Interviewer: A tryptophan juts from a loop at this site on our target, a six-bladed beta-propeller from Deferribacterales. The binder is a helical minibinder of 81 residues.

The target sequence: MKILLAAVIIFSAITQGHALEFSASLLYKVTSGKQTTPADVVIESSDTAGVYDAFNGSYTVYKNGSAVSSVKKEFLKGGNCFVRNGNYYLFCNSKGHSLDMISSKFEVYSSAKLAVFDPTDVVVSSGYAYVADNDNHRIVKIDLAEAKEAASAGRYGKERLQFWYPYAVAFNQSGQLLVSEVLNTRIQKITKELKFYEFIGGWGINQGQFYRPTGIALHKGVNLFVADGYTGLIQYFDKDGKFAGVLTDASGKKLRFGSVTHIRINGNTLAVVDAFEKTVFIFQLKEKN

The starting binder: MSVKEKMKGMNREERKELSKELIKEYIEQFGMEEPDINDEEEALSFFHKALKKAEKMGIDKEEYKNPLEVQVEIMILFKEE

The two are predicted to dock like this:
Amino acid sequence: MKILLAAVIIFSAITQGHALEFSASLLYKVTSGKQTTPADVVIESSDTAGVYDAFNGSYTVYKNGSAVSSVKKEFLKGGNCFVRNGNYYLFCNSKGHSLDMISSKFEVYSSAKLAVFDPTDVVVSSGYAYVADNDNHRIVKIDLAEAKEAASAGRYGKERLQFWYPYAVAFNQSGQLLVSEVLNTRIQKITKELKFYEFIGGWGINQGQFYRPTGIALHKGVNLFVADGYTGLIQYFDKDGKFAGVLTDASGKKLRFGSVTHIRINGNTLAVVDAFEKTVFIFQLKEKN
Amino acid sequence: MSVKEKMKGMNREERKELSKELIKEYIEQFGMEEPDINDEEEALSFFHKALKKAEKMGIDKEEYKNPLEVQVEIMILFKEE
């Protein structure tokens, strides 16, 4: 009995002494005026980001918060995502029912068009794009070389491999796809073969629960960050998908946004798209030990 | 006064009636089809689609926030069942 008690005390002390904690220090922000819709962001480096505006159909590159270039194209209006893939971009063209491949000169050179398609986010692995098809309650796997659907999974519902407005997608370091579901108020984890793995979260006000999960991102492929479009908070989870905390500023005060649509992480740079405030925030993300 | 503030102190039926009034406003504002407020899928999907339209139209943040507040209040109503 005394040996078992000592083991419990030692284990408790070890686990309490190593709490996962993240904070974010603001590097800069870009606030847009009336008649704008900042919809996505590309983190090129810690000091350089591109902002996609769905209302204007524009992509503007900022260095340390100052605009250094801008492109405006009619075909860019009304999209839901703008994501770098190597030397080109992927554009969630929900208006055109397509995933478009866009050159560095901002020309469409390949397009995967489907009969019904409302892409809201995309992530690439091994030549395939995994796309959240929001209005059609499914995940679509697209062969980028052939610009064709290779597979899909899902329909409206609350069960395994059913979705209710899948919105954002990211891969963890194990190659599993994480999918936010806005109206199921959860994250669904699935394999690259589009098979069910597990659920994370659920509806509520408790830790690890959501009212409106939207943007998600992985820090170094390990820690899942989930933006809540209603509470304005960003929650994060450990490597096992357990709630670990709420993102704070450097002083420990919870960061609170208006209505987050997308978040992106590249290295230790976090970008937050706040549709309500028409602002893109660029943070340095710090893991506190 | 926000939707959330108006709904504080209302019972379930009062919140449901206010939600029906706000649906009519969003139908006019966004050109949407009327949902069945008693069907969870139709009711919540309506407000999600209203939010998507508002974001893409570059609408003022005040108008954008109203659909989000109503969506959450309606979700609370269905969870109370």

How does the binder meet that tryptophan and its surroundings?

Designer: Every structure and outcome here is a computed prediction, and none comes from an experiment. The tryptophan is the target's W164. Binder helix 3 lies across it and Y165, then reaches the target's acidic D118 and D135. Helix 4 covers a largely aromatic stretch of the target that includes W203, Y211, Y230 and F276. The target's R212 sits between the two helices.

Interviewer: The first round makes S45E in helix 3, with M75E and I76F in helix 4. What happens?

Designer: The set is computed to be unfavorable, so the starting design remains the current lead. Binder M75 rests against the target's L183, T185 and W203, whereas glutamate offers only a hydrogen bond to W203. E45 keeps the serine's hydrogen bond to target W164 but loses the one to Y165. F76 adds contact with target Y211. Putting a charge on a mostly nonpolar patch may be costly, though the mutations can't be separated.

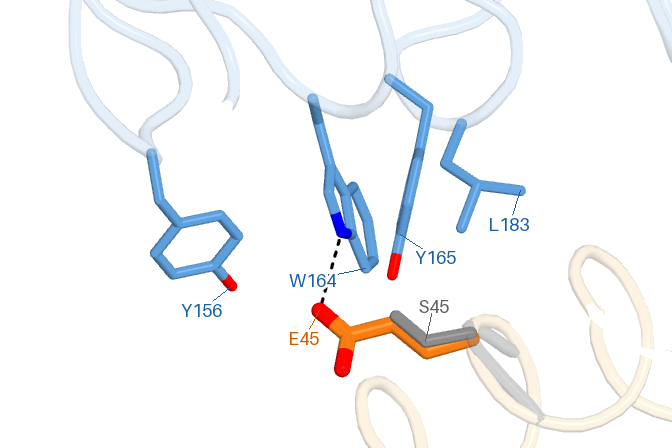
S45E is shown with the old side chain in gray, the new one in orange, and target residues Y156, W164, Y165 and L183 in blue. Here and below, any dashes link polar atoms that lie close in one sampled model; the description keeps to bonds found in a majority of the models.

Interviewer: What about E41K, L51I and E55R, all in helix 3?

Designer: That is a predicted gain, and all three enter the current lead. E55 only makes a backbone hydrogen bond to target T37. The longer arginine keeps it, hydrogen bonds to S259 and lies against T261 and A275, despite nearing the positive R212. K41 keeps contact with target Y156 but leaves W164, and residue 51 only grazes R212 either way. Binder E63 also gains a salt bridge to target K34. Which change matters is unclear.

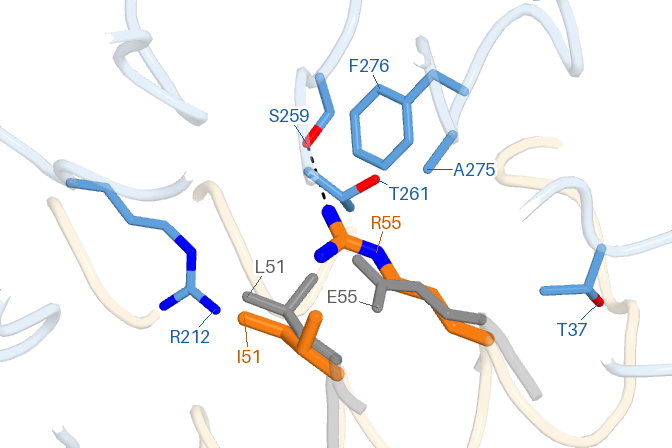
E55R and L51I are shown with target residues T37, R212, S259, T261 and A275.

Interviewer: How do K41G, E69K and I76M fare?

Designer: They bring a large predicted loss and are dropped. Glycine gives up the lysine's packing against target Y156, and it generally destabilizes helices, so it is a plausible cause. In helix 4, residue 69 hardly meets target Y230 before or after, while M76 adds Y211 to its W203 contact. The bridge from binder E63 to target K34 also disappears.

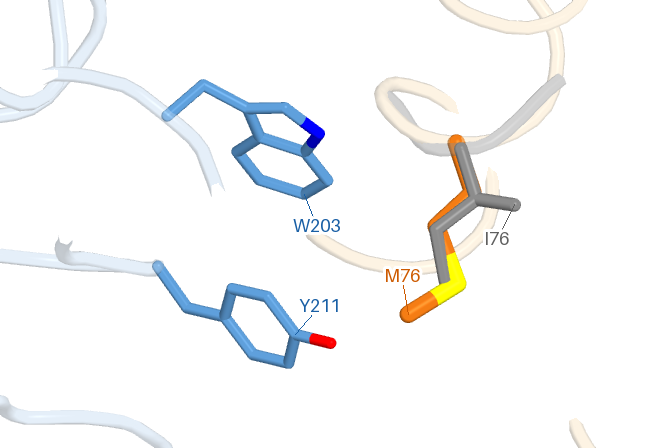
I76M is shown beside target residues W203 and Y211.

Interviewer: And I51L, R55L and E63L?

Designer: The prediction is essentially unchanged, so the current lead stays. L55 keeps only the backbone bond to target T37, L63 in helix 4 loses the bridge to K34, and residue 51 still just brushes R212. Those lost contacts appear dispensable, which suggests that E41K contributes to the earlier gain.

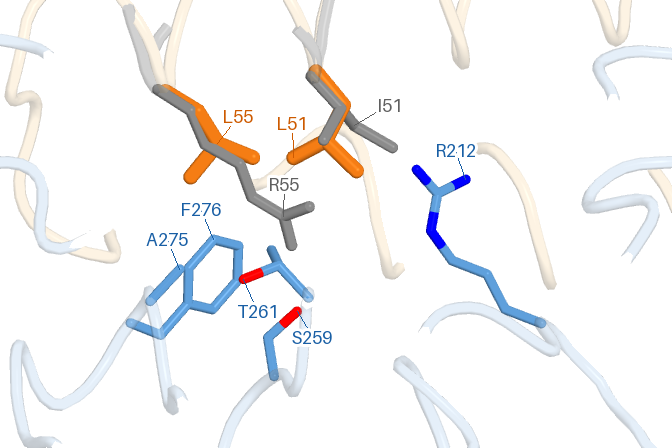
R55L and I51L are shown with target residues R212, S259, T261 and A275.

Interviewer: The next round pairs S45D with P67V. What is the result?

Designer: The pair is computed to be favorable and is carried forward. Going into this round, S45 hydrogen bonds only to target W164. Aspartate bonds to both W164 and Y165, and its short carboxylate suits the donor groups on those rings. Residue 67 has no stable target contact either way, but removing a proline may steady helix 4. Elsewhere, binder Y64 and E69 settle against target F276 and Y230, while binder H48 and R55 lose hydrogen bonds. Either mutation could be responsible.

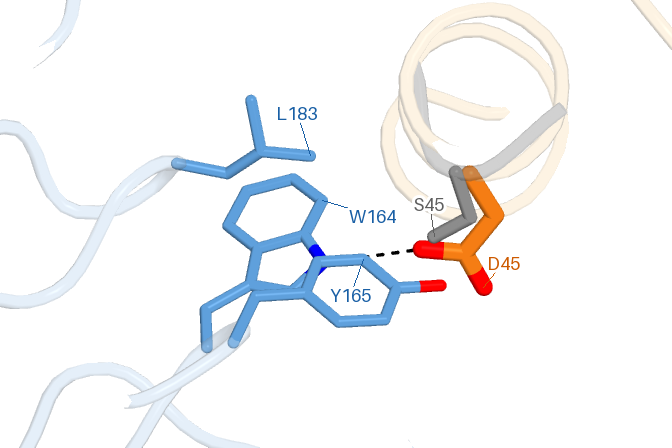
S45D is shown with target residues W164, Y165 and L183.

Interviewer: What comes of L44E, D45E and M75W?

Designer: A large predicted loss, and none is kept. Binder residue 44 trades its packing against target W164 for a salt bridge to R212. E45 loses the hydrogen bond to target Y165, and the bulky W75 touches W203 without reaching L183 or T185. The whole binder shifts, and its E40 loses hold of target K158 and W164. The new salt bridge apparently can't make up for the disrupted fit.

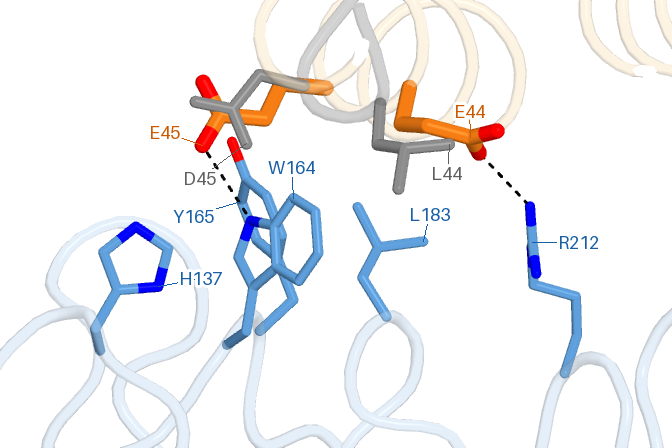
D45E and L44E are shown with target residues W164, Y165, L183 and R212.

Interviewer: Suppose D45E comes with E62K and V72F instead?

Designer: That is computed to be strongly unfavorable, and the current lead stands. In helix 4, F72 meets the same target tyrosines as valine, Y211 and Y230, and K62 loses only a glancing contact with F276. E45 again lacks the bond to target Y165. Glutamate may be too long there, although the larger ring at 72 could also fit poorly. The contacts alone don't explain the size of the loss.

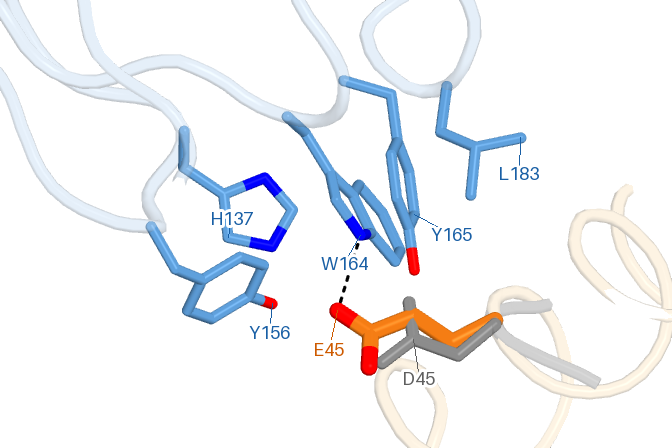
D45E is shown with target residues H137, Y156, W164 and Y165.

Interviewer: What do M75Q and I76T do in helix 4?

Designer: They come out neutral in the prediction and aren't adopted. Glutamine gives up methionine's packing against target L183 and T185, but stays on W203 and hydrogen bonds to the L183 backbone, which may be an even trade. Threonine touches W203 just as isoleucine does.

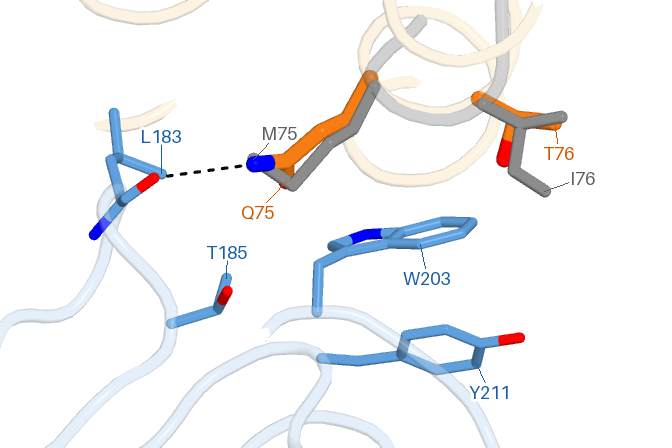
M75Q and I76T are shown with target residues L183, T185, W203 and Y211.

Interviewer: How about E40Q, K41E and I76E?

Designer: The predicted loss is large, so they are set aside. Neutral Q40 loses the salt bridge to target K158 and most of its contact with W164. E41 actually gains a hydrogen bond to target Y156 and contact with W164, while E76 puts a charge against W203. Binder L68 also comes away from target R212. The broken bridge and the charge on the ring are both reasonable suspects, and undoing E41K may contribute despite the added contacts.

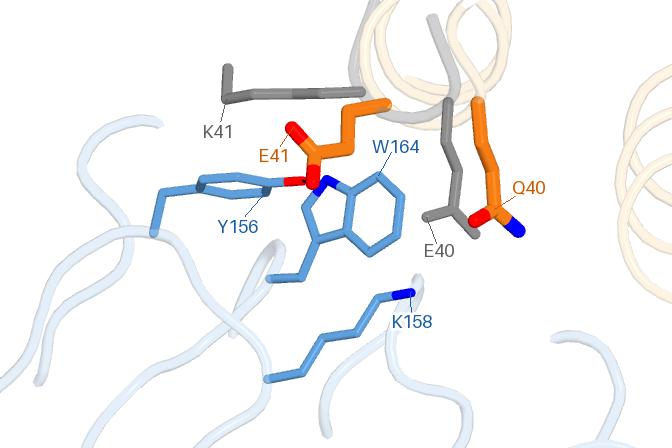
K41E and E40Q are shown with target residues Y156, K158 and W164.

Interviewer: Where do G58N, E69H and I76T leave the design?

Designer: With a predicted gain, and all three join the current lead. G58, in the loop between helices 3 and 4, has no lasting target contact at this stage. Asparagine, whose amide can both donate and accept hydrogen bonds, engages target T37 and K278. H69 hydrogen bonds to target Y230, which glutamate only leans on, though binder L68 loses its contact with that ring. T76 stays on target W203. Since I76T is also part of a neutral round, the new hydrogen bonds are the likelier explanation.

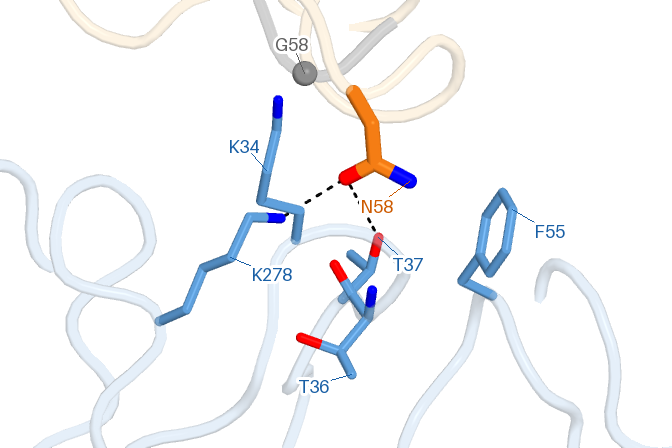
G58N is shown with target residues K34, T36, T37 and K278.

Interviewer: What follows from I51Y and R55V?

Designer: They are computed to be unfavorable and aren't kept. By now binder I51 rests against target R212, and tyrosine exchanges that for a hydrogen bond to S259. R55 lies against target T37 and bonds to the P38 backbone, whereas valine scarcely reaches T37. Leucine at 55 is tolerated in an earlier round, so losing arginine may matter less than tyrosine's bulk or valine's weaker preference for helices.

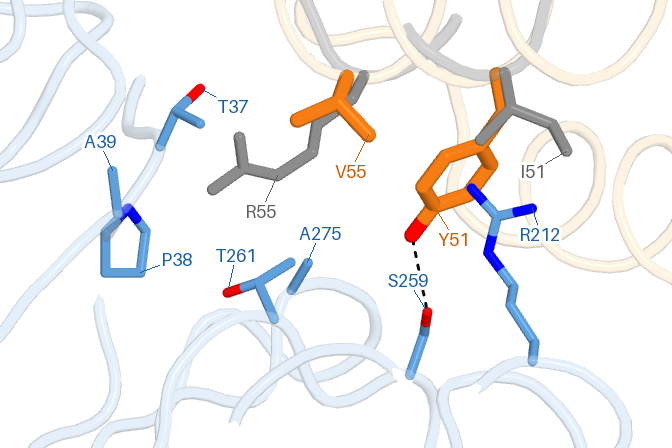
I51Y and R55V are shown with target residues T37, P38, R212 and S259.

Interviewer: And K65G, Q71K and M75Q, all in helix 4?

Designer: There is no clear predicted change, and the current lead holds. G65 largely loses the lysine's contact with target F276. K71 replaces a hydrogen bond to target R212 with one to the Y211 backbone, bringing its positive charge near R212. Q75 again bonds to the target's L183 backbone and touches W203. These effects may cancel, or each may be small.

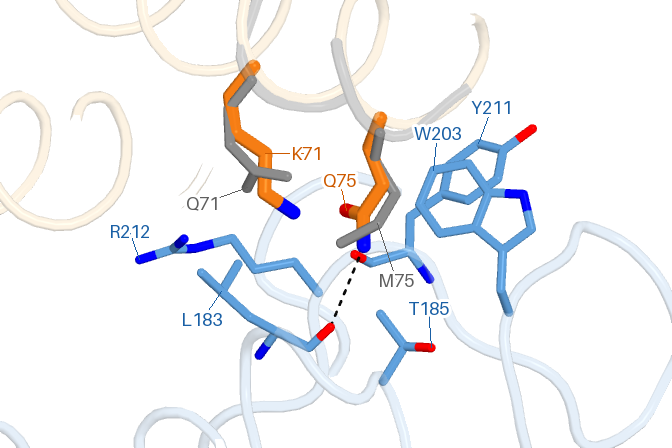
M75Q and Q71K are shown with target residues L183, T185, W203, Y211 and R212.

Interviewer: What is predicted for D45F, H48Y and N58D?

Designer: A loss, so none is carried forward. F45 spreads over target H137, Y156, W164 and Y165 but can't make aspartate's hydrogen bonds. Y48, in helix 3, keeps histidine's bond to target N134 and adds packing that extends to V182 and L183. D58 swaps hydrogen bonds to target T37 and K278 for a salt bridge to K278. Binder K52 also loses its bond to N134, and binder K65 leaves F276. The added ring contacts seem not to replace the specific polar ones.

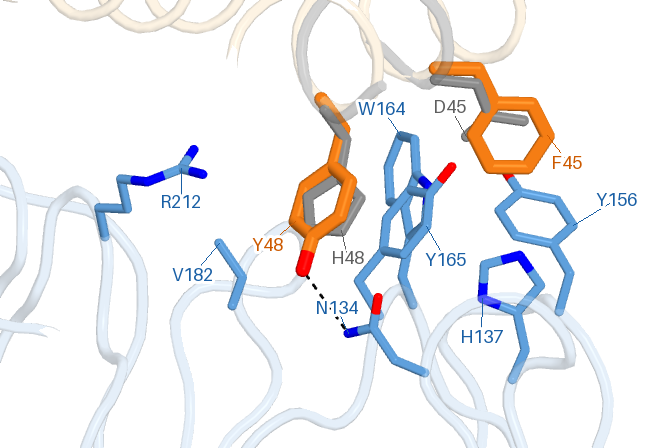
H48Y and D45F are shown with target residues N134, H137, Y156, W164, Y165 and V182.

Interviewer: How does the design respond to V3A in helix 1 and E28K in helix 2?

Designer: It is computed to be about level, and the current lead stays. Neither position has a persistent target contact before or after, which fits that outcome.

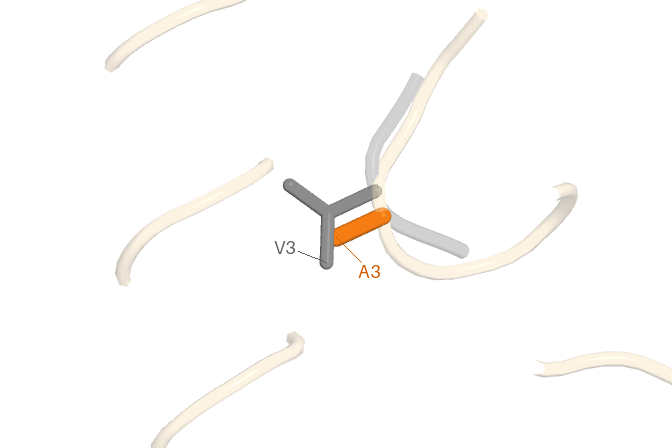
V3A is shown with no target residue near enough to be drawn.

Interviewer: What about F47M together with Q71K and M75Q?

Designer: The predicted effect is neutral, and they aren't adopted. Residue 47 in helix 3 makes no stable target contact in either form. K71 again trades target R212 for the Y211 backbone, here also touching L183. Q75 repeats its exchange of packing for a backbone hydrogen bond, and binder R55 picks up target A275. With different partners giving the same result, the pair at 71 and 75 looks tolerated.

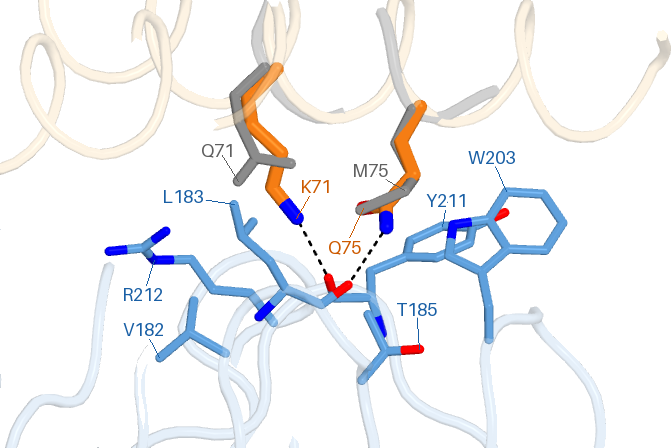
M75Q and Q71K are shown with target residues V182, L183, W203, Y211 and R212.

Interviewer: Which design is best overall?

Designer: The one from the tenth round, carrying E41K, S45D, L51I, E55R, G58N, P67V, E69H and I76T. It is a large predicted gain over the start, and its interface is modelled with confidence.

Its sequence: MSVKEKMKGMNREERKELSKELIKEYIEQFGMEEPDINDEKEALDFFHKAIKKARKMNIDKEEYKNVLHVQVEIMTLFKEE

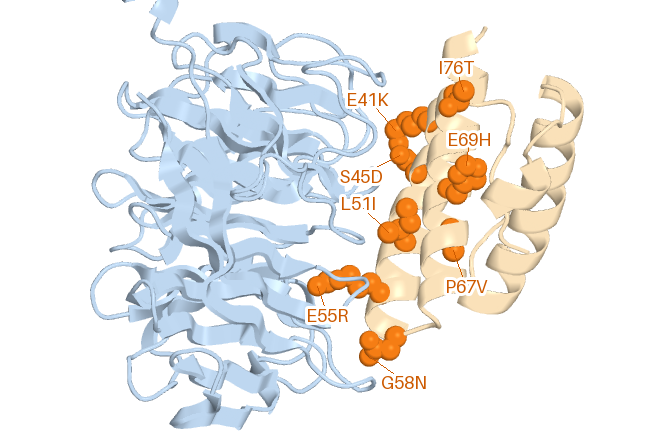
The whole final complex is shown with the target in pale blue, the binder in pale orange, and side chains that differ from the start as orange spheres.

Interviewer: So what does this target want from a binder?

Designer: The mutations come in groups, so preferences at single positions are inferences. On helix 3, the predictions favor surrounding target W164 with an acid at binder position 40 that also pairs with K158, a leucine at 44, and a short aspartate at 45 that bonds to both W164 and Y165. They also favor lysine at 41, against target Y156. Binder H48 bonds to target N134, and binder K52, never varied, bridges to D118 and D135.

In the loop, they favor an asparagine at 58 that reaches target T37 and K278. On helix 4, they favor valine over proline at 67, a hydrogen bonding partner for target Y230 at 69, and a compact nonpolar residue at 72 against Y211 and Y230. Uncharged side chains of modest size at 75 and 76 suit target W203.

The changes to avoid, because they appear only in predicted losses, include glutamate at 44, 45, 75 or 76, removing the acid at 40, glycine at 41, and large aromatic rings at 45, 48, 51, 72, 75 or 76. Although the site is rich in aromatic residues, the predictions favor meeting them with modest packing and well-placed hydrogen bonds.